# Reshaping a minibinder against a bacterial acylphosphatase

Our target is a bacterial acylphosphatase: MSEIRKRIVFYGRVQGVGFRYTAKYLAQSLQLTGWVKNEWDGTVTMEIQGREPMINKLLVGLNQGHFITIEGMDTEEIPLEKESSFTVR

Our starting design is a 68-residue minibinder: RKRYHIFFSERLRESLRRLAEVARKSEEAYRRERRKLYRIAQEDQRSPEEAAIVFSMIISAVREERRR

Every structure and binding effect we discuss is computed rather than measured.

Let's begin with the site, a target strand beside a target helix. Binder residues Y4, I6 and F8 pair backbone to backbone with the strand's T75, M73 and E71. The binder's first and third helices meet the target helix around N56, K57, V60 and N63. We compare each variant with the best so far, the working design.

## F8R/I58E

Binder F8 rests against target E71 and M73, while I58, in the binder's third helix, grazes target V60. With F8R/I58E in place, the binder is predicted to bind far worse. No reliable pose emerges, so we can only suspect that these hydrophobic positions, one or both, tolerate charge poorly.

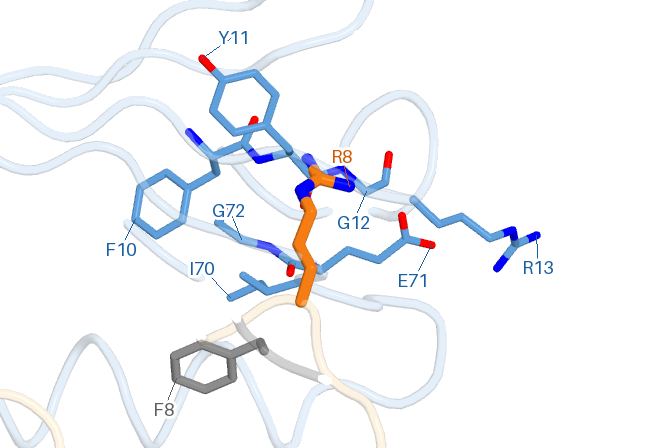
F8R, overlaid on the earlier design's pose, with the old side chain gray, the new one orange and target residues, including I70, E71 and G72, blue. The close-ups each come from a single predicted structure, whose polar contacts are dashed; only those that persist from model to model count as bonds in the text.

## L16Q/A61L

L16, in the binder's first helix, lies against target V60 and N63; binder A61 meets target N56, K57 and V60. L16Q/A61L makes predicted binding much weaker. Q16 hardly reaches its partners, L61 keeps only V60, and binder S60 loses its hydrogen bond to N56. Lost hydrophobic contact and crowding may both contribute.

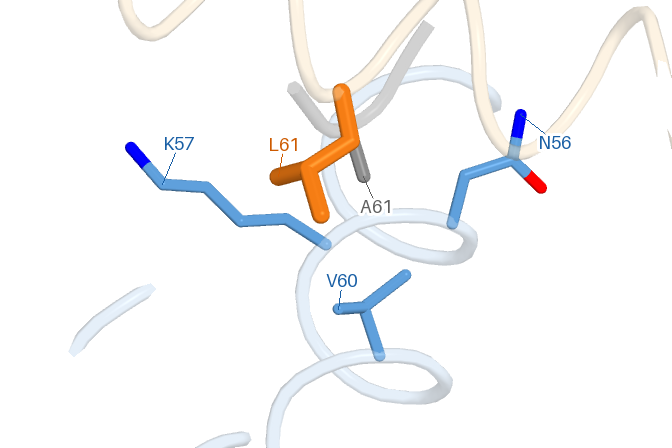
A61L beside target N56, K57 and V60.

## K2H/L16D

Binder K2, in the opening loop, skims target T75 through E77, and L16 covers target V60 and N63. The K2H/L16D complex is modelled as far less tight than the working design's. H2 skims the same residues, while D16 trades its packing for a hydrogen bond to target Q64, probably a poor exchange.

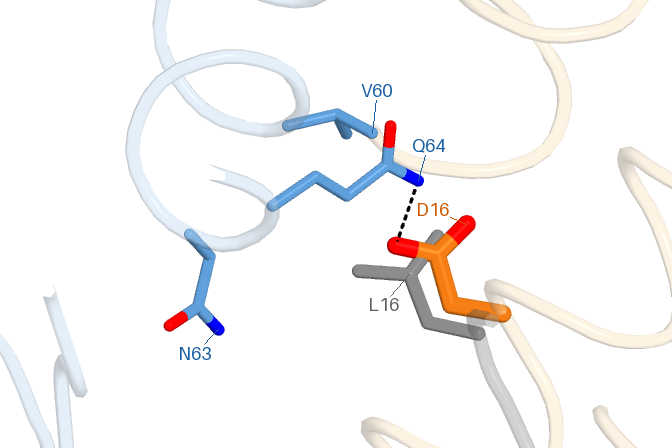
L16D with target V60, N63 and Q64.

## R3Y/L16Y

Binder R3 forms a salt bridge with target E76, and L16 again starts against V60 and N63. With R3Y/L16Y, the binder's predicted hold loosens sharply. Y3 hydrogen-bonds to target D74 instead, and Y16 lies on target V60 and Q64. The missing bridge or the bulkier ring at 16 could be responsible.

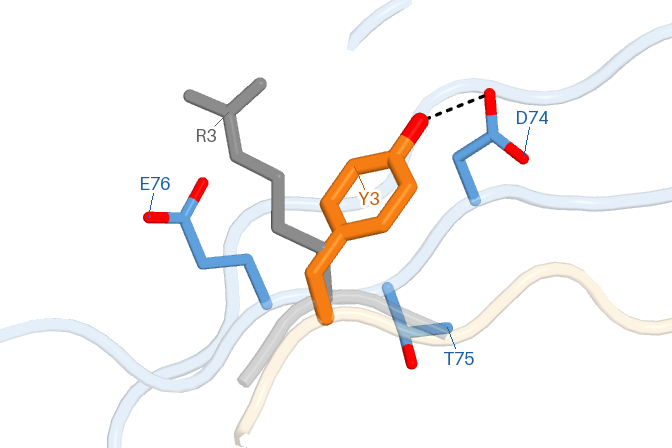
R3Y alongside target D74, T75 and E76.

## R1G/A20V

Now we examine R1G/A20V. Binder R1 only brushes target E76 and E77, as A20, in the first helix, does target Q64. Predicted binding is enhanced, and this becomes the working design. G1 makes a backbone hydrogen bond with E77, and V20 lightly touches target V60 and Q64. The strand pairing seems to lengthen, though either replacement could supply the gain.

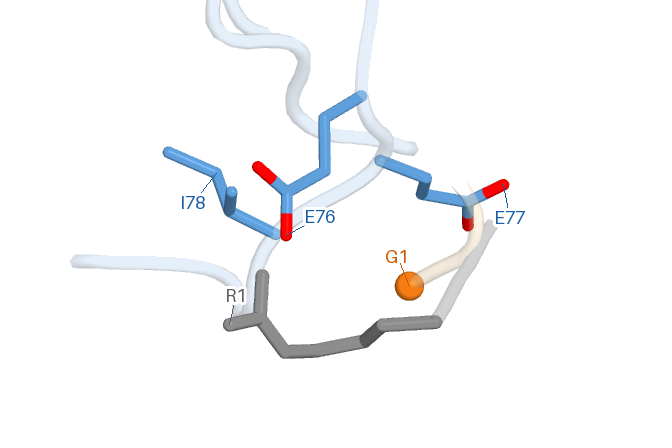
R1G near target E76, E77 and I78.

## Y4D/R68W

Binder Y4 pairs with target T75, and the terminal R68 sits near a like charge, target K57. With Y4D/R68W, we expect worse binding. D4 keeps its backbone bond, W68 finds no lasting contact, and G1 lets go of target E77. Aspartate is a poor strand former and may fray the pairing, outweighing gains such as a salt bridge from binder E65 to K57.

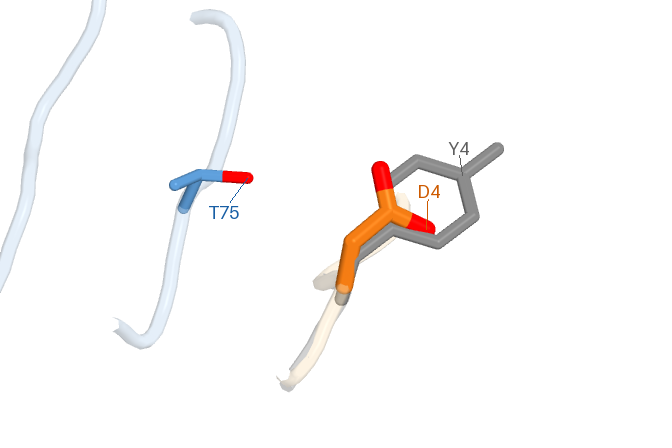
Y4D opposite target T75.

## A61G/E65I

In the binder's third helix, A61 sits against target N56, K57 and V60, while E65 has no stable partner in the working design. A61G/E65I makes computed binding stronger, so we carry both forward. G61 makes only glancing contact, I65 settles onto K57 and V60, and binder V20 and V62 now pack against target Q64 and V60, respectively. Perhaps glycine lets the helices approach while isoleucine adds hydrophobic cover, but we cannot separate them.

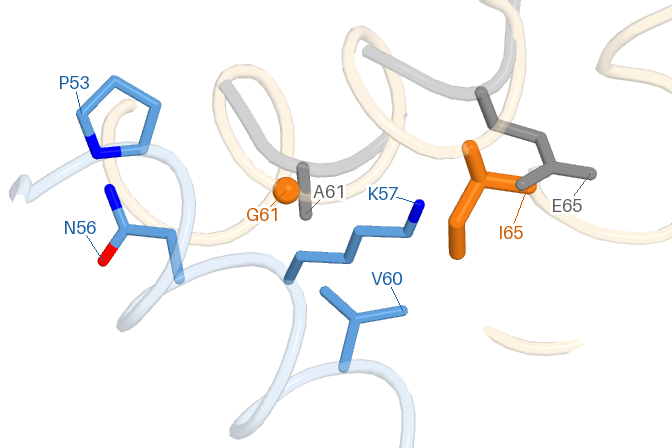
A61G/E65I facing target P53, N56, K57 and V60.

## F8M/R13W

Binder F8 contacts target E71 and M73, and binder R13, in the first helix, leans on target T69. The F8M/R13W variant is predicted to bind less tightly than the working design. M8 keeps its backbone bond and spreads along target I70 through M73, but W13 leaves T69 and just grazes target N63. Losing that contact, or exchanging a rigid ring for a flexible chain, may be the cost.

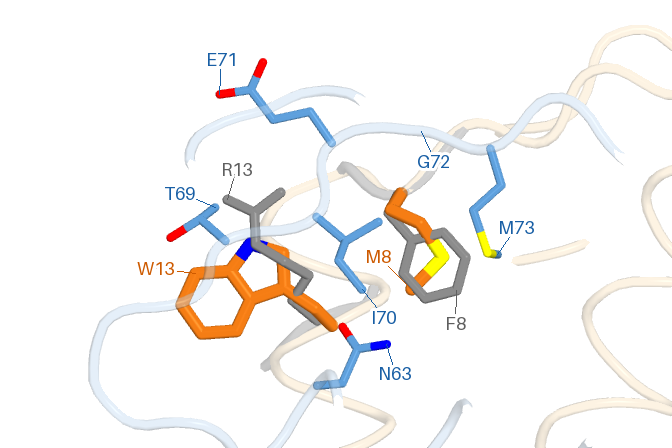
F8M/R13W with target N63 and T69 through M73.

## F8L/R17K

Again we replace F8, on target E71 and M73, now with binder R17, which brushes target Q64. With F8L/R17K, the modelled hold is essentially unchanged, and we keep the working design. L8 retains those contacts and adds target I70, while K17 stays peripheral. Leucine appears to be an adequate substitute for the ring.

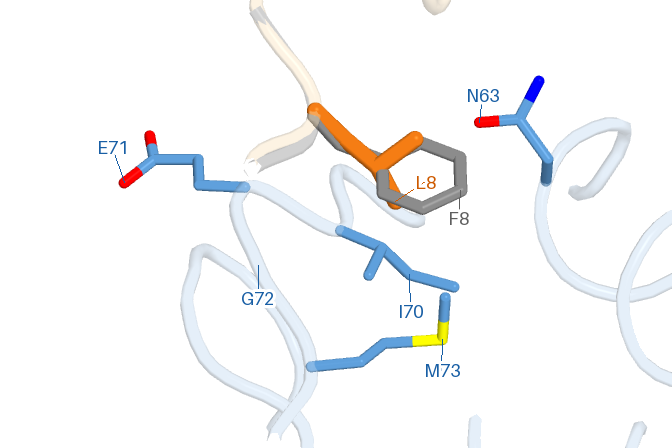
F8L among target N63, I70, E71 and M73.

## F8I/L16K

Next comes F8I/L16K, changing the binder residues against target E71 and M73 and against V60 and N63. Predicted binding is diminished. I8 touches target I70 through G72 but misses M73. K16 keeps N63 and hydrogen-bonds to V60's backbone instead of packing there. Both replacements give up a hydrophobic partner, which plausibly explains the decline.

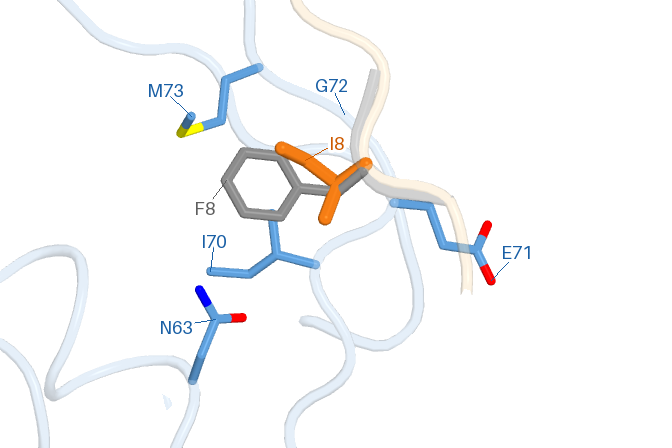
F8I beside target N63 and I70 through M73.

## V20Q/V62F

Binder V20 rests on target Q64, and binder V62 on target V60. With V20Q/V62F in place, we expect far worse binding. Both contacts survive, and Q20 adds a hydrogen bond to Q64. Yet binder L16 loses V60 and I65 loses target K57, suggesting that the larger side chains wedge the helices apart.

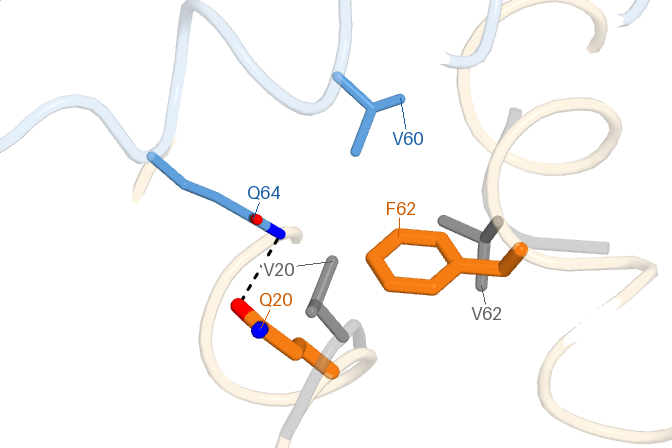
V20Q/V62F with target V60 and Q64.

## G1S/K36E

Binder G1 pairs with target E77; K36, in the binder's second helix, has no lasting target contact. G1S/K36E makes predicted binding about the same, and neither is kept. S1 still hydrogen-bonds to E77's backbone and E36 stays out of the interface, which probably explains the tie.

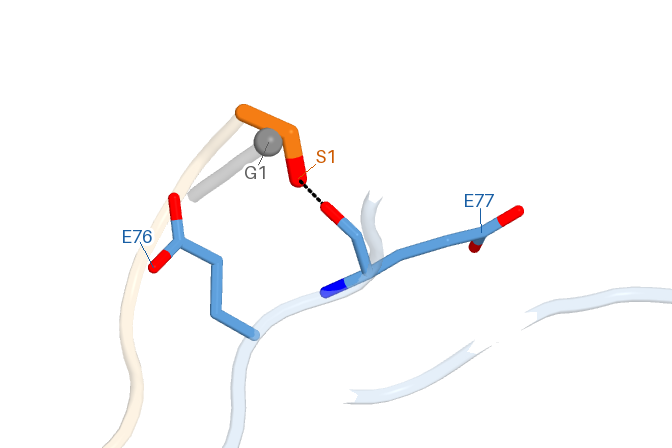
G1S near target E76 and E77.

## R3K/I6V

Binder R3 bridges to target E76, and I6 both pairs and packs with target M73. The R3K/I6V complex is computed to be about as tight as that of the working design, which we retain. V6 preserves both interactions, while K3 touches E76 without the salt bridge. That bridge therefore seems dispensable, pointing our suspicion in R3Y/L16Y toward the tyrosines themselves.

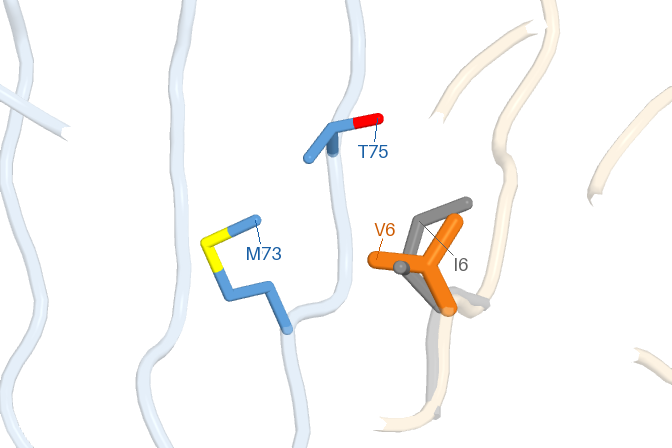
I6V alongside target M73 and T75.

## G1H/V20H

Binder G1 bonds to target E77's backbone, and V20 meets target Q64. With G1H/V20H, the predicted hold loosens. Each histidine lies against the same partner, but the backbone bond disappears. That loss, or extra bulk at 20, may account for it.

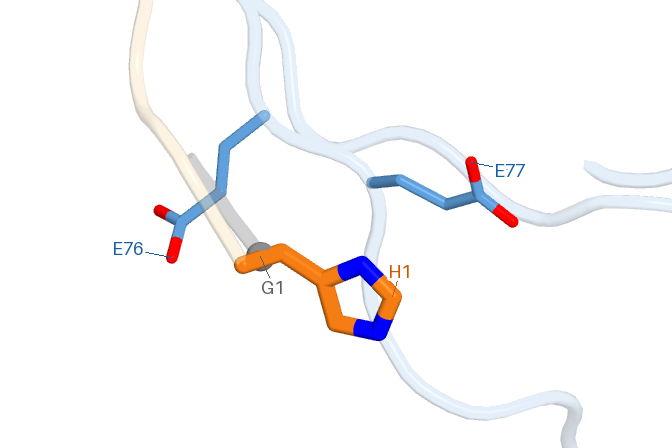
G1H beside target E76 and E77.

## H5Y/G61Y

Here we examine H5Y/G61Y. On the binder's strand, H5 hydrogen-bonds to target D74, while G61 skims target N56, K57 and V60. Computed binding is greatly diminished. Y5 loses that bond but contacts target Y11 and G72 through D74, and Y61 presses on K57 and V60. Meanwhile binder Y4, L16 and V20 each lose packing, so a ring at 61 may prop the interface open.

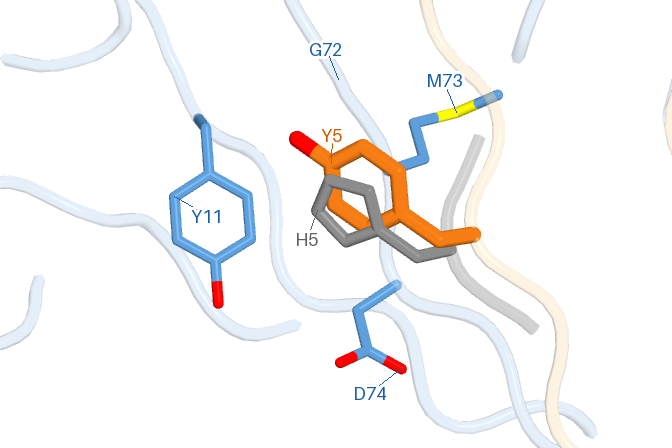
H5Y with target Y11, G72, M73 and D74.

## G1S/R31Q

We return to binder G1, paired with target E77, along with R31, a second-helix residue with no stable target contact. With G1S/R31Q, we expect much the same binding, and the working design stands. S1 again bonds to E77's backbone and Q31 finds no partner, so the interface presumably changes little.

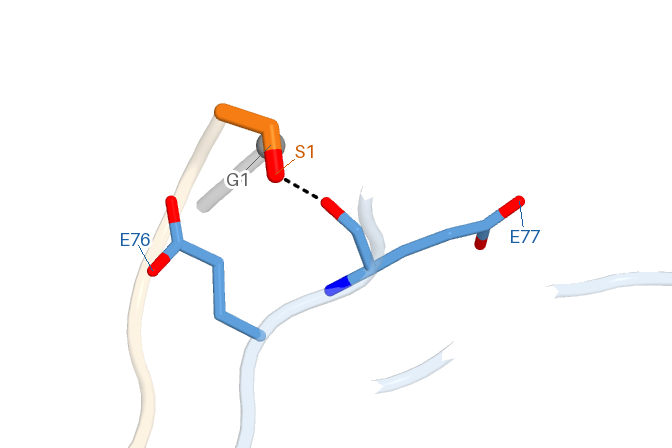
G1S with target E76 and E77.

## R1G/A20V/A61G/E65I

These replacements give our best design, predicted to bind far better than the start: GKRYHIFFSERLRESLRRLVEVARKSEEAYRRERRKLYRIAQEDQRSPEEAAIVFSMIISGVREIRRR

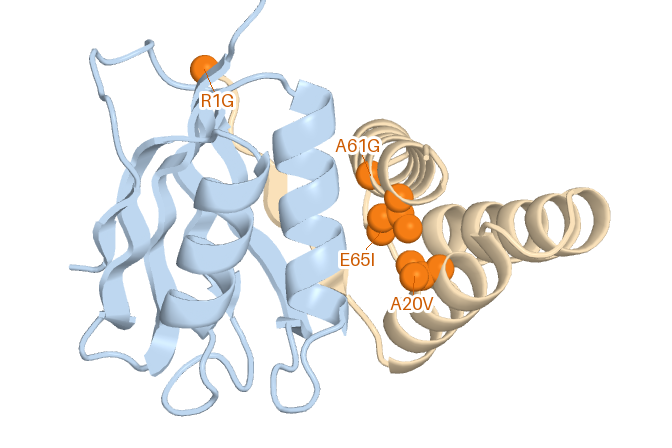
The final complex, with the target pale blue, the binder pale orange and side chains that differ from the start as orange spheres.

So what does this target want? The predictions favor a binder whose positions 1, 4, 6 and 8 bond to the backbone of target E77, T75, M73 and E71. Glycine or serine suits position 1. Hydrophobic side chains should reach M73: isoleucine or valine at 6, phenylalanine or leucine at 8. Position 3 accepts arginine or lysine, while binder Y4, H5 and R13 seem best retained.

Against the target helix, the predictions favor compact hydrophobic packing around K57, V60 and Q64, supplied by binder L16, V20, V62 and I65, with a tiny residue at 61. Binder M57, S60 and E64 also make contact but remain untested.

Because the replacements come in pairs, our warnings are inferences: avoid charge at 8 and 58, polar or aromatic side chains at 16, and added bulk at 20, 61 and 62. In these models, an extra hydrogen bond to Q64 does not make up for lost packing around V60.